Target, the ATP synthase epsilon chain from Planctomycetia: MAGISCIVVTPEDTILDEKADFVVVPLFDGELGIGANHSPMIGRLGYGELRLRTGGNVQRFYVDGGFVEVLGDTITVLTNQAVLTTEVDLEESRSQLAEANKLPIATAEQLEIRERRISQARGKIRLADRG

Starting nanobody: QVQLQESGGGLVQAGGSLRLSCAASGRISDVLAMGWFRQAPGTEREFVAAIMWEIGRTYYADSVKGRFTISIDKAKNTVYLQMNSLKPEDTAVYYCAAAEEVVSLDNFDYWGQGTQVTVSS

The two are predicted to dock like this:
């Protein structure tokens, strides 16, 4: 079987270590689809949906930034958080956006934190509010 | 816009060592990775080594694994390539390269001018 190994890790755990036929990762500026024999690459992971296709099934996870590497037939996703998209709470995500919009912007560091929190919350809202 | 300046090339006997340096300037805050490529006469440019700027993960071509070490000094915005146990086959122009967001390990976005490394038998 010519599959891809997809490994998703956080600082605390290995969240996923499974075979897949095809993987889609959220990059900073779009999505990237990865099949067998993909060229070696690295990239900055966005705030969005990781998808793994195995046969007729698709698993979907929200990933919270980080990095992706593709080496041989192994994809490694290094992220701060990965949760099943169906477990993303829309109301909690909207609350996070409201709280992020209240953060101070007096320094470059504060602005960076605010923008990151907004992007994370909006990413979750998009996935939880699928229409 | 990232500017790259290599140094440290030269002539060395087989079995010897050299250390290459690459100083980066410009918009370095966006750099995902830096690395080294090399090109011998009549060949395609080939990947040698790379390092992720933020987290320090390293990548090596099989032909140099165990002999070459890539490292960074973030305070000086500089990447190094320590080349040990050099062979005549390592003779090439070595190029420093940098990439911002997504990088194929076959090709990077920004390139230095190159520094010659010649290994005599």
């Amino acid at each position: 079987m010519a599959g891809i190994s997809c490994i998703v890790v956080t600082p605390e755990d290995t969240i996923l270590d499974e075979k897949a036929d095809f993987v889609v990762v959220p990059l900073f500026d779009g999505e990237l689809g990865i099949g067998a024999n993909h060229s070696p690459m690295i990239g900055r992971l966005g705030y969005g949906e990781l998808r793994l296709r195995t046969g007729g099934n698709v698993q979907r996870f929200y990933v919270d930034g980080g990095f992706v590497e593709v080496l041989g037939d192994t994809i490694t996703v290094l992220t701060n958080q990965a949760v099943l998209t169906t477990e993303v709470d829309l109301e909690e995500s909207r609350s996070q956006l409201a709280e992020a919009n209240k953060l101070p912007i007096a320094t470059a560091e504060q602005l960076e934190i605010r923008e990151r929190r907004i992007s994370q919350a909006r990413g979750k809202i998009r996935l939880a509010d699928r229409g | 816009q990232v500017q790259l300046q290599e140094s440290g090339g030269g002539l060395v006997q087989a079995g010897g060592s050299l250390r290459l340096s690459c100083a980066a300037s410009g918009r370095i805050s966006d750099v995902l990775a830096m690395g080294w490529f090399r090109q011998a006469p009549g060949t395609e440019r080939e990947f040698v080594a790379a390092i992720m700027w933020e987290i320090g993960r390293t990548y090596y071509a099989d032909s140099v694994k165990g002999r070459f070490t890539i490292s960074i000094d973030k305070a000086k915005n500089t990447v190094y390539l320590q080349m040990n146990s050099l062979k005549p086959e390592d003779t090439a122009v070595y190029y420093c390269a940098a990439a911002e967001e997504v990088v194929s390990l076959d090709n990077f976005d920004y390139w230095g001018q190159g520094t010659q490394v010649t290994v005599s038998s």

The target site comprised strand residues Leu27, Met41, Ile42, Gly43, Arg44, Phe67, Glu69, Leu71 and Leu78, and loop residues Phe28, Asp29 and Pro40. Numbering is sequential along each chain, with no antibody scheme applied. All interfaces were generated computationally, and binding effects were predicted from them rather than measured.

## Position 105

The first design put methionine in place of Leu105, a CDR3 residue that lay against target Pro40 and shared a backbone hydrogen bond with it. With this change, predicted affinity decreased. Methionine still touched Pro40, but the hydrogen bond disappeared, as did contacts elsewhere with target Leu27 and Leu78, suggesting a disturbed fit.

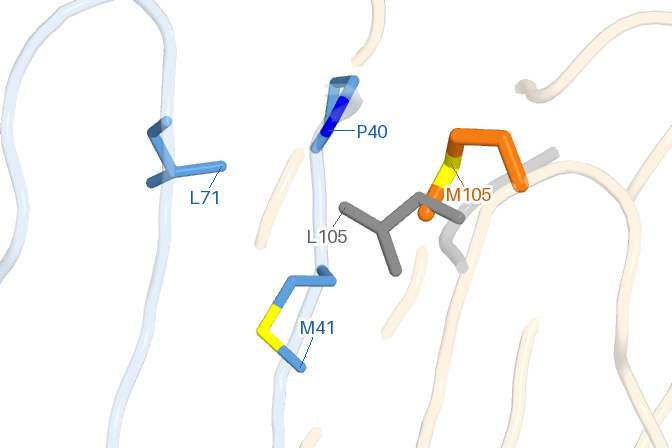
Methionine in place of Leu105 beside target Pro40, Met41 and Leu71, with the old side chain gray, the new one orange and target residues blue. Dashes in these pictures mark polar contacts in a single prediction; the text counts only contacts that most of the models share.

## Position 32

Glycine went in place of binder Leu32 in CDR1, which rested on target Ile42, Gly43 and Phe67. Against the starting design, this was predicted to make a far poorer binder. No reliable bound structure emerged; removing the side chain probably left a hydrophobic patch uncovered.

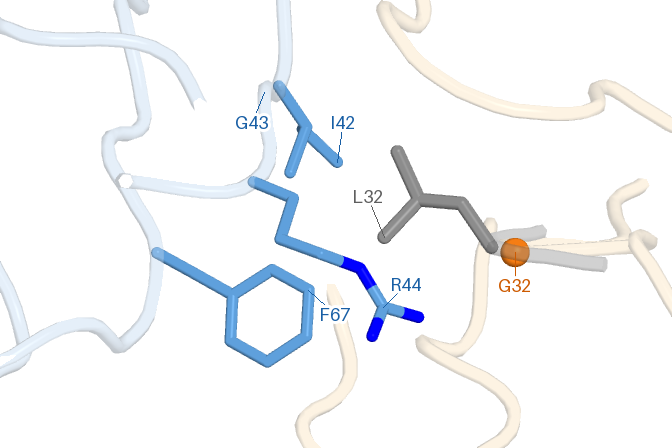
Glycine in place of Leu32, with target Ile42, Gly43, Arg44 and Phe67.

## Position 55

Methionine went in place of Ile55, a CDR2 contact for target Phe67. With it included, the binder was expected to fall far short of the start. Its placement was uncertain, but the aromatic ring may need a compact, branched partner.

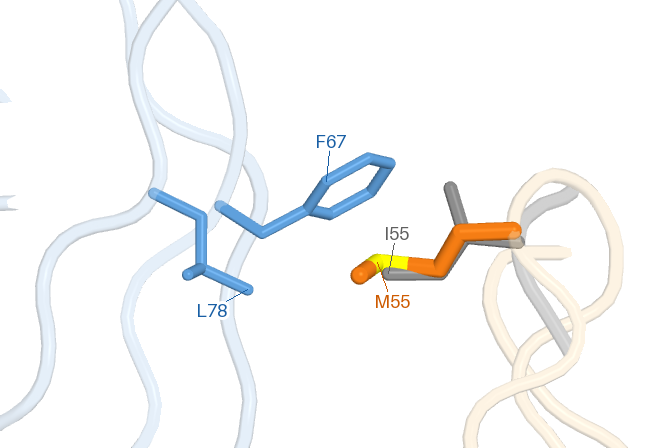
Methionine in place of Ile55, with target Phe67 and Leu78.

## Histidine at 32

This design had histidine in place of binder Leu32, over target Ile42, Gly43 and Phe67. The prediction was a large regression from the start. The complex could not be modelled with confidence, and a polar ring plausibly suited this nonpolar surface poorly.

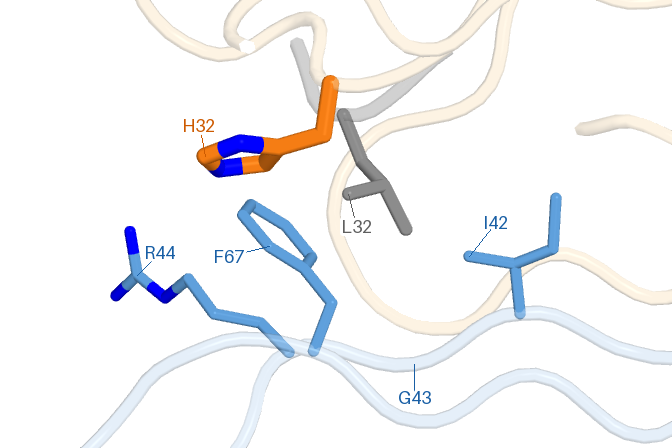
Histidine in place of Leu32, with target Ile42, Gly43, Arg44 and Phe67.

## Positions 30 and 57

Glutamine went in place of Asp30, which grazed target Arg44, and methionine in place of Arg57, which formed a salt bridge with target Glu69 and touched Leu78. The variant was modelled as a severely compromised binder. No dependable arrangement was found. Losing the charge pair was a plausible cause, though the changes were not separated.

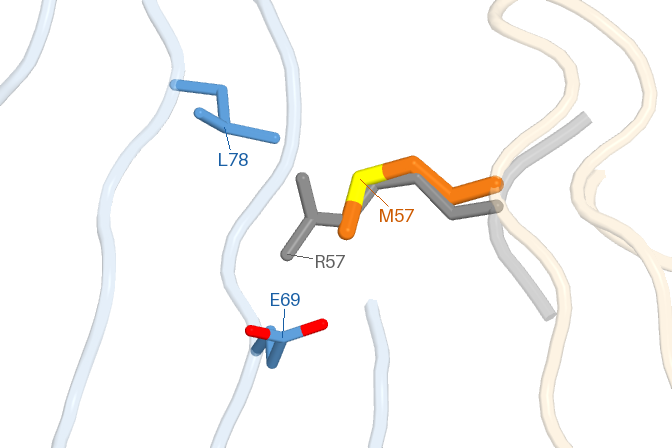
Methionine in place of Arg57, with target Glu69 and Leu78.

## Position 102

Glycine went in place of Val102 in CDR3, which contacted target Leu27 and Gly43. Following this change, computed binding was reduced, and the start remained the best design so far. Glycine only skimmed target Met41, Ile42 and Gly43, and new packing between binder Arg57 and target Glu69 apparently could not compensate.

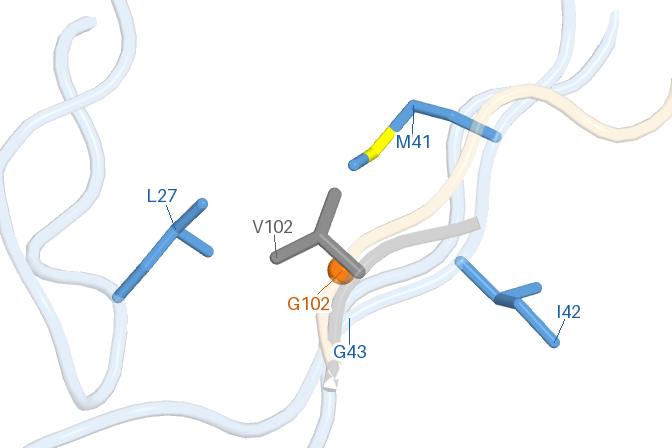
Glycine in place of Val102, with target Leu27, Met41, Ile42 and Gly43.

## Position 101

Glycine went in place of Glu101, which held target Arg44 through both a salt bridge and a backbone hydrogen bond. Predicted affinity increased, and the change was carried forward. The backbone bond survived without the salt bridge, and binder Ser104 gained a hydrogen bond to the backbone of target Pro40. Added flexibility may have let CDR3 settle better along the strand.

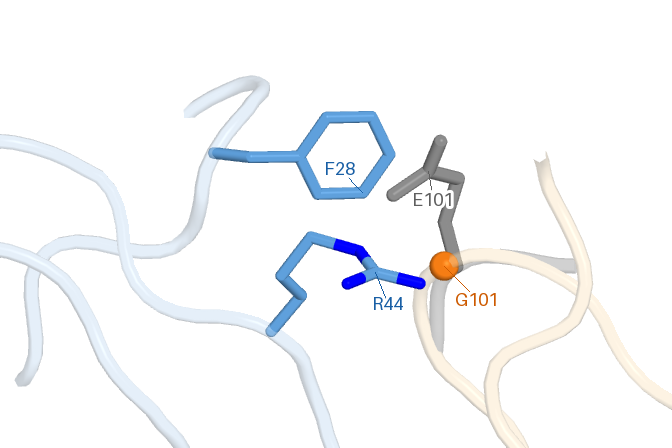
Glycine in place of Glu101, with target Phe28 and Arg44.

## Positions 59 and 103

Isoleucine went in place of Tyr59, and leucine in place of Val103. The CDR2 tyrosine had touched target Ile42, Glu69 and Leu71 and hydrogen-bonded to Glu69; the valine had met Ile42 through packing and a backbone hydrogen bond. Against the best design so far, the pair was predicted to bind far worse. No trustworthy structure resulted, so either the lost tyrosine contacts or crowding by leucine could have been responsible.

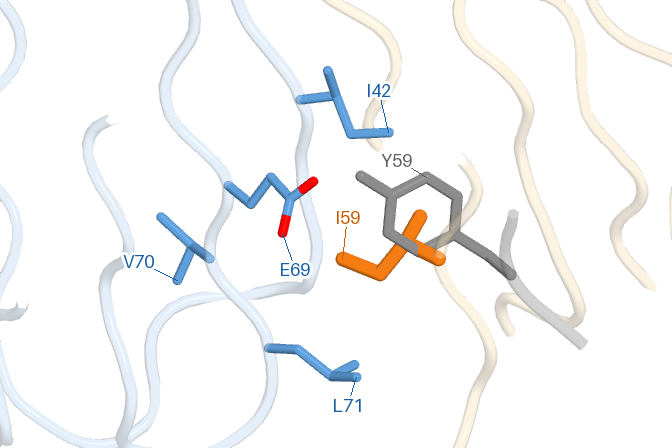
Isoleucine in place of Tyr59, with target Ile42, Glu69, Val70 and Leu71.

## Positions 32 and 105

Phenylalanine went in place of binder Leu32, which covered target Ile42, Gly43 and Phe67, and lysine in place of Leu105, which bonded to Pro40 and lay against it and Ile42. With both included, the binder was expected to underperform the best design so far. Phenylalanine kept leucine's contacts and added target Arg44, while lysine found no stable partner. Despite some gains elsewhere, binder Glu54 lost target Arg44 and Phe67, and binder Arg57 lost Leu78. Crowding by the ring or a charge beside nonpolar residues may have hurt.

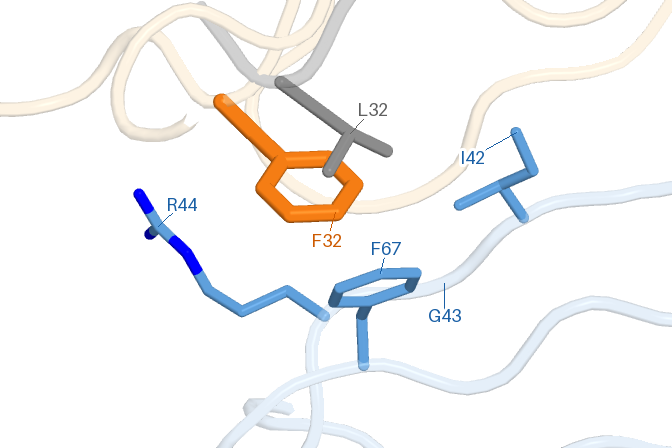
Phenylalanine in place of Leu32, with target Ile42, Gly43, Arg44 and Phe67.

## Positions 32 and 102

Isoleucine went in place of binder Leu32, on that same patch, and tyrosine in place of Val102, then touching target Leu27. The computed result was a step back from the best design so far. Isoleucine added target Arg44, and tyrosine reached Leu27, Met41, Gly43 and the target's own Leu32. These broader contacts did not explain the decline.

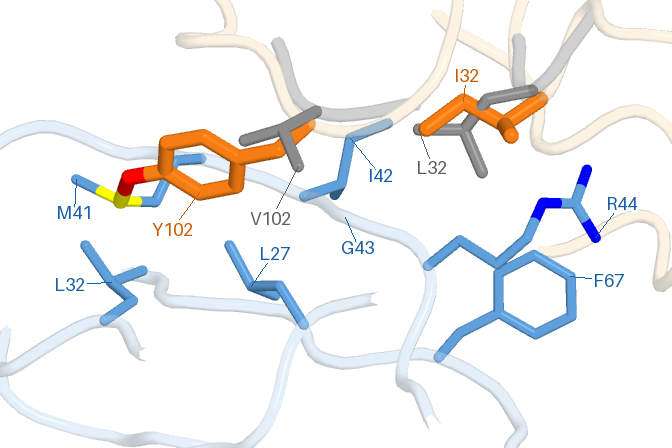
Tyrosine in place of Val102 and isoleucine in place of binder Leu32, with target residues including Leu27, Met41, Ile42 and Phe67.

## Position 103

Threonine went in place of Val103, which sat against target Ile42 and paired with its backbone. The variant behaved as an improved binder in the prediction, and Thr103 was kept alongside Gly101. Both Ile42 interactions persisted, consistent with threonine's similar shape, while binder Ser104 lost its bond to target Pro40. The contacts left the gain unexplained.

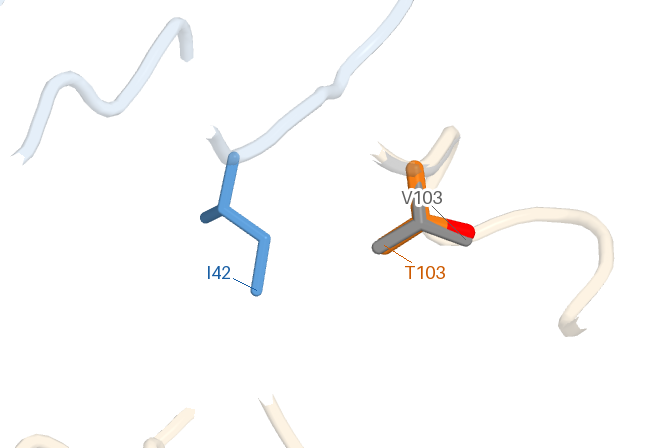
Threonine in place of Val103, with target Ile42.

## Positions 102 and 105

Lysine went in place of Val102, now against target Leu27, Phe28 and Gly43, and phenylalanine in place of Leu105, against Pro40 and Ile42. Following these changes, predicted binding was enhanced, and both were kept. Lysine lay along target Phe28 and formed a salt bridge with Asp29. Phenylalanine spanned target Pro40, Met41 and Ile42, without leucine's backbone bond to Pro40. The charge pair, the wider hydrophobic cover or both could have helped.

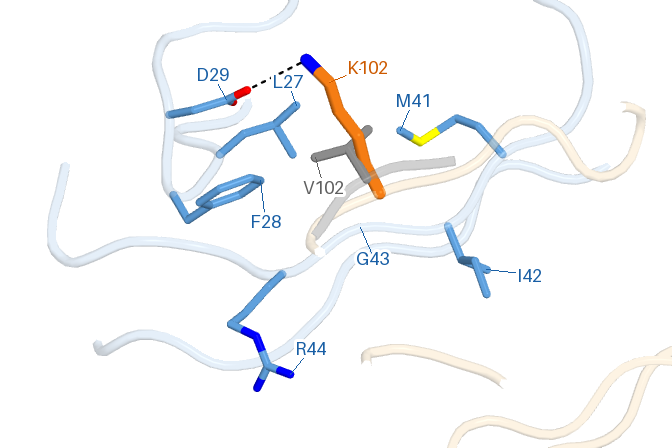
Lysine in place of Val102, with target residues including Leu27, Phe28 and Asp29.

## Position 30

Asparagine went in place of Asp30, a CDR1 residue at the fringe of target Arg44. Predicted affinity stayed about level, and the change was not adopted. Asparagine's contact was equally faint, suggesting that charge mattered little here.

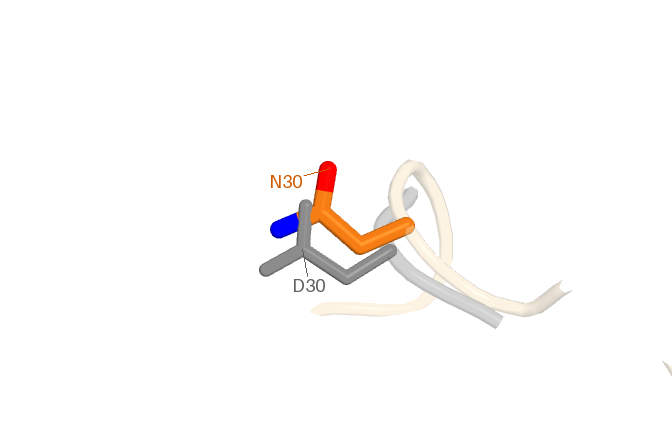
Asparagine in place of Asp30, with no target residue near enough to draw.

## Positions 57 and 103

Isoleucine went in place of Arg57, the partner of target Glu69 and Leu78, and valine in place of Thr103, on target Ile42. Against the best design so far, this was predicted to leave a much poorer binder. Isoleucine made no salt bridge and scarcely reached either partner, while valine kept the Ile42 interactions. Binder Lys102 and Phe105 also lost their packing against target Phe28 and Met41, respectively. The missing charge pair probably compounded the reversal of an earlier gain.

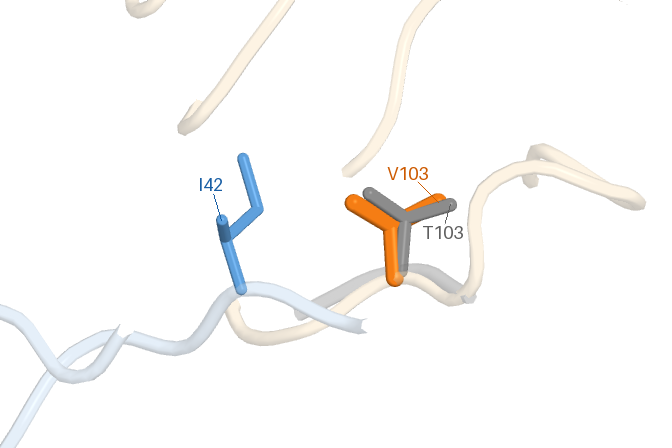
Valine in place of Thr103, with target Ile42.

## Position 54

Proline went in place of Glu54 in CDR2, which formed a salt bridge with target Arg44 and touched Phe67. With proline included, the binder was expected to track the best design so far closely, and Glu54 stayed. Only the Phe67 contact remained, so this salt bridge appeared dispensable.

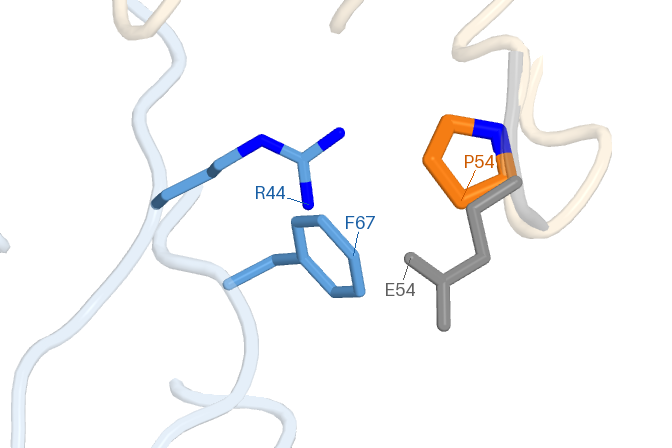
Proline in place of Glu54, with target Arg44 and Phe67.

## Positions 55 and 101

Glutamate went in place of Ile55, on target Phe67, and serine in place of Gly101, backbone-bonded to target Arg44. The prediction was a steep regression from the best design so far. No convincing complex formed in the model. A charge against the aromatic ring was a likely liability, though serine may also have restricted CDR3.

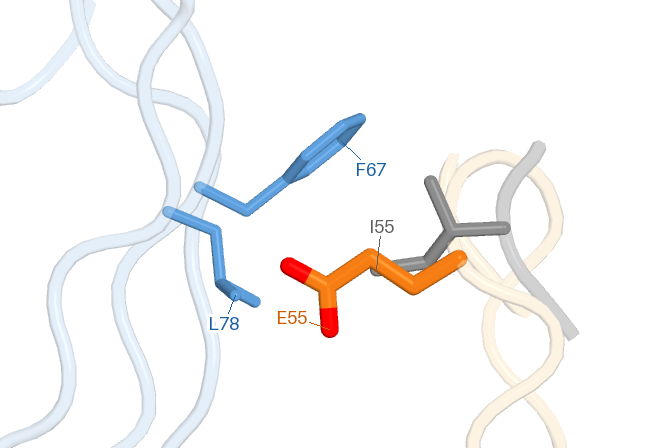
Glutamate in place of Ile55, overlaid on the earlier design's pose, with target Phe67 and Leu78.

## The resulting design

The best design overall: QVQLQESGGGLVQAGGSLRLSCAASGRISDVLAMGWFRQAPGTEREFVAAIMWEIGRTYYADSVKGRFTISIDKAKNTVYLQMNSLKPEDTAVYYCAAAEGKTSFDNFDYWGQGTQVTVSS

It carried Gly101, Lys102, Thr103 and Phe105, all in CDR3. It was predicted to bind far better than the start, through a confidently modelled interface.

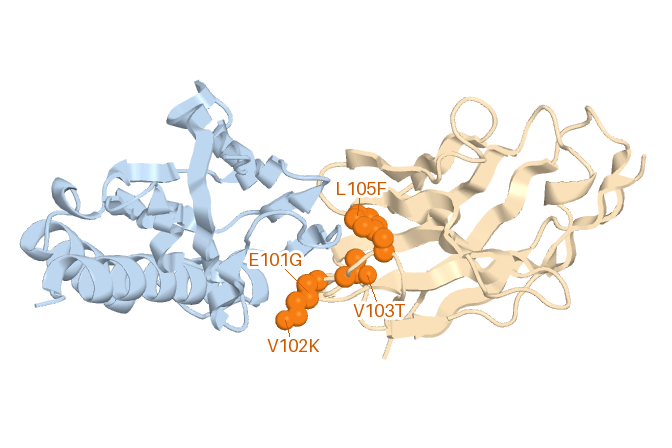
The final complex, with the target pale blue, the binder pale orange and the changed side chains as orange spheres.

## What the predictions favored

The predictions favored hydrophobic cover over target Ile42 and Phe67, supplied by binder Leu32, Ile55 and the unvaried Met52, with Arg57 and Tyr59 as polar partners for target Glu69. In CDR3, they favored glycine at 101 and threonine at 103, bonded to the backbone of target Arg44 and Ile42. They also favored the combination of a long, positive side chain at 102, reaching target Asp29, and an aromatic one at 105, covering Pro40 through Ile42.

They disfavored glycine or histidine at binder position 32, methionine at 55 or 105, and glycine at 102. Designs that replaced Arg57 or Tyr59, or put a charge at 55 or 105, also fared poorly, though each carried a second change. The binder's acidic side chains near target Arg44, at 30, 54 and 101, each appeared individually expendable.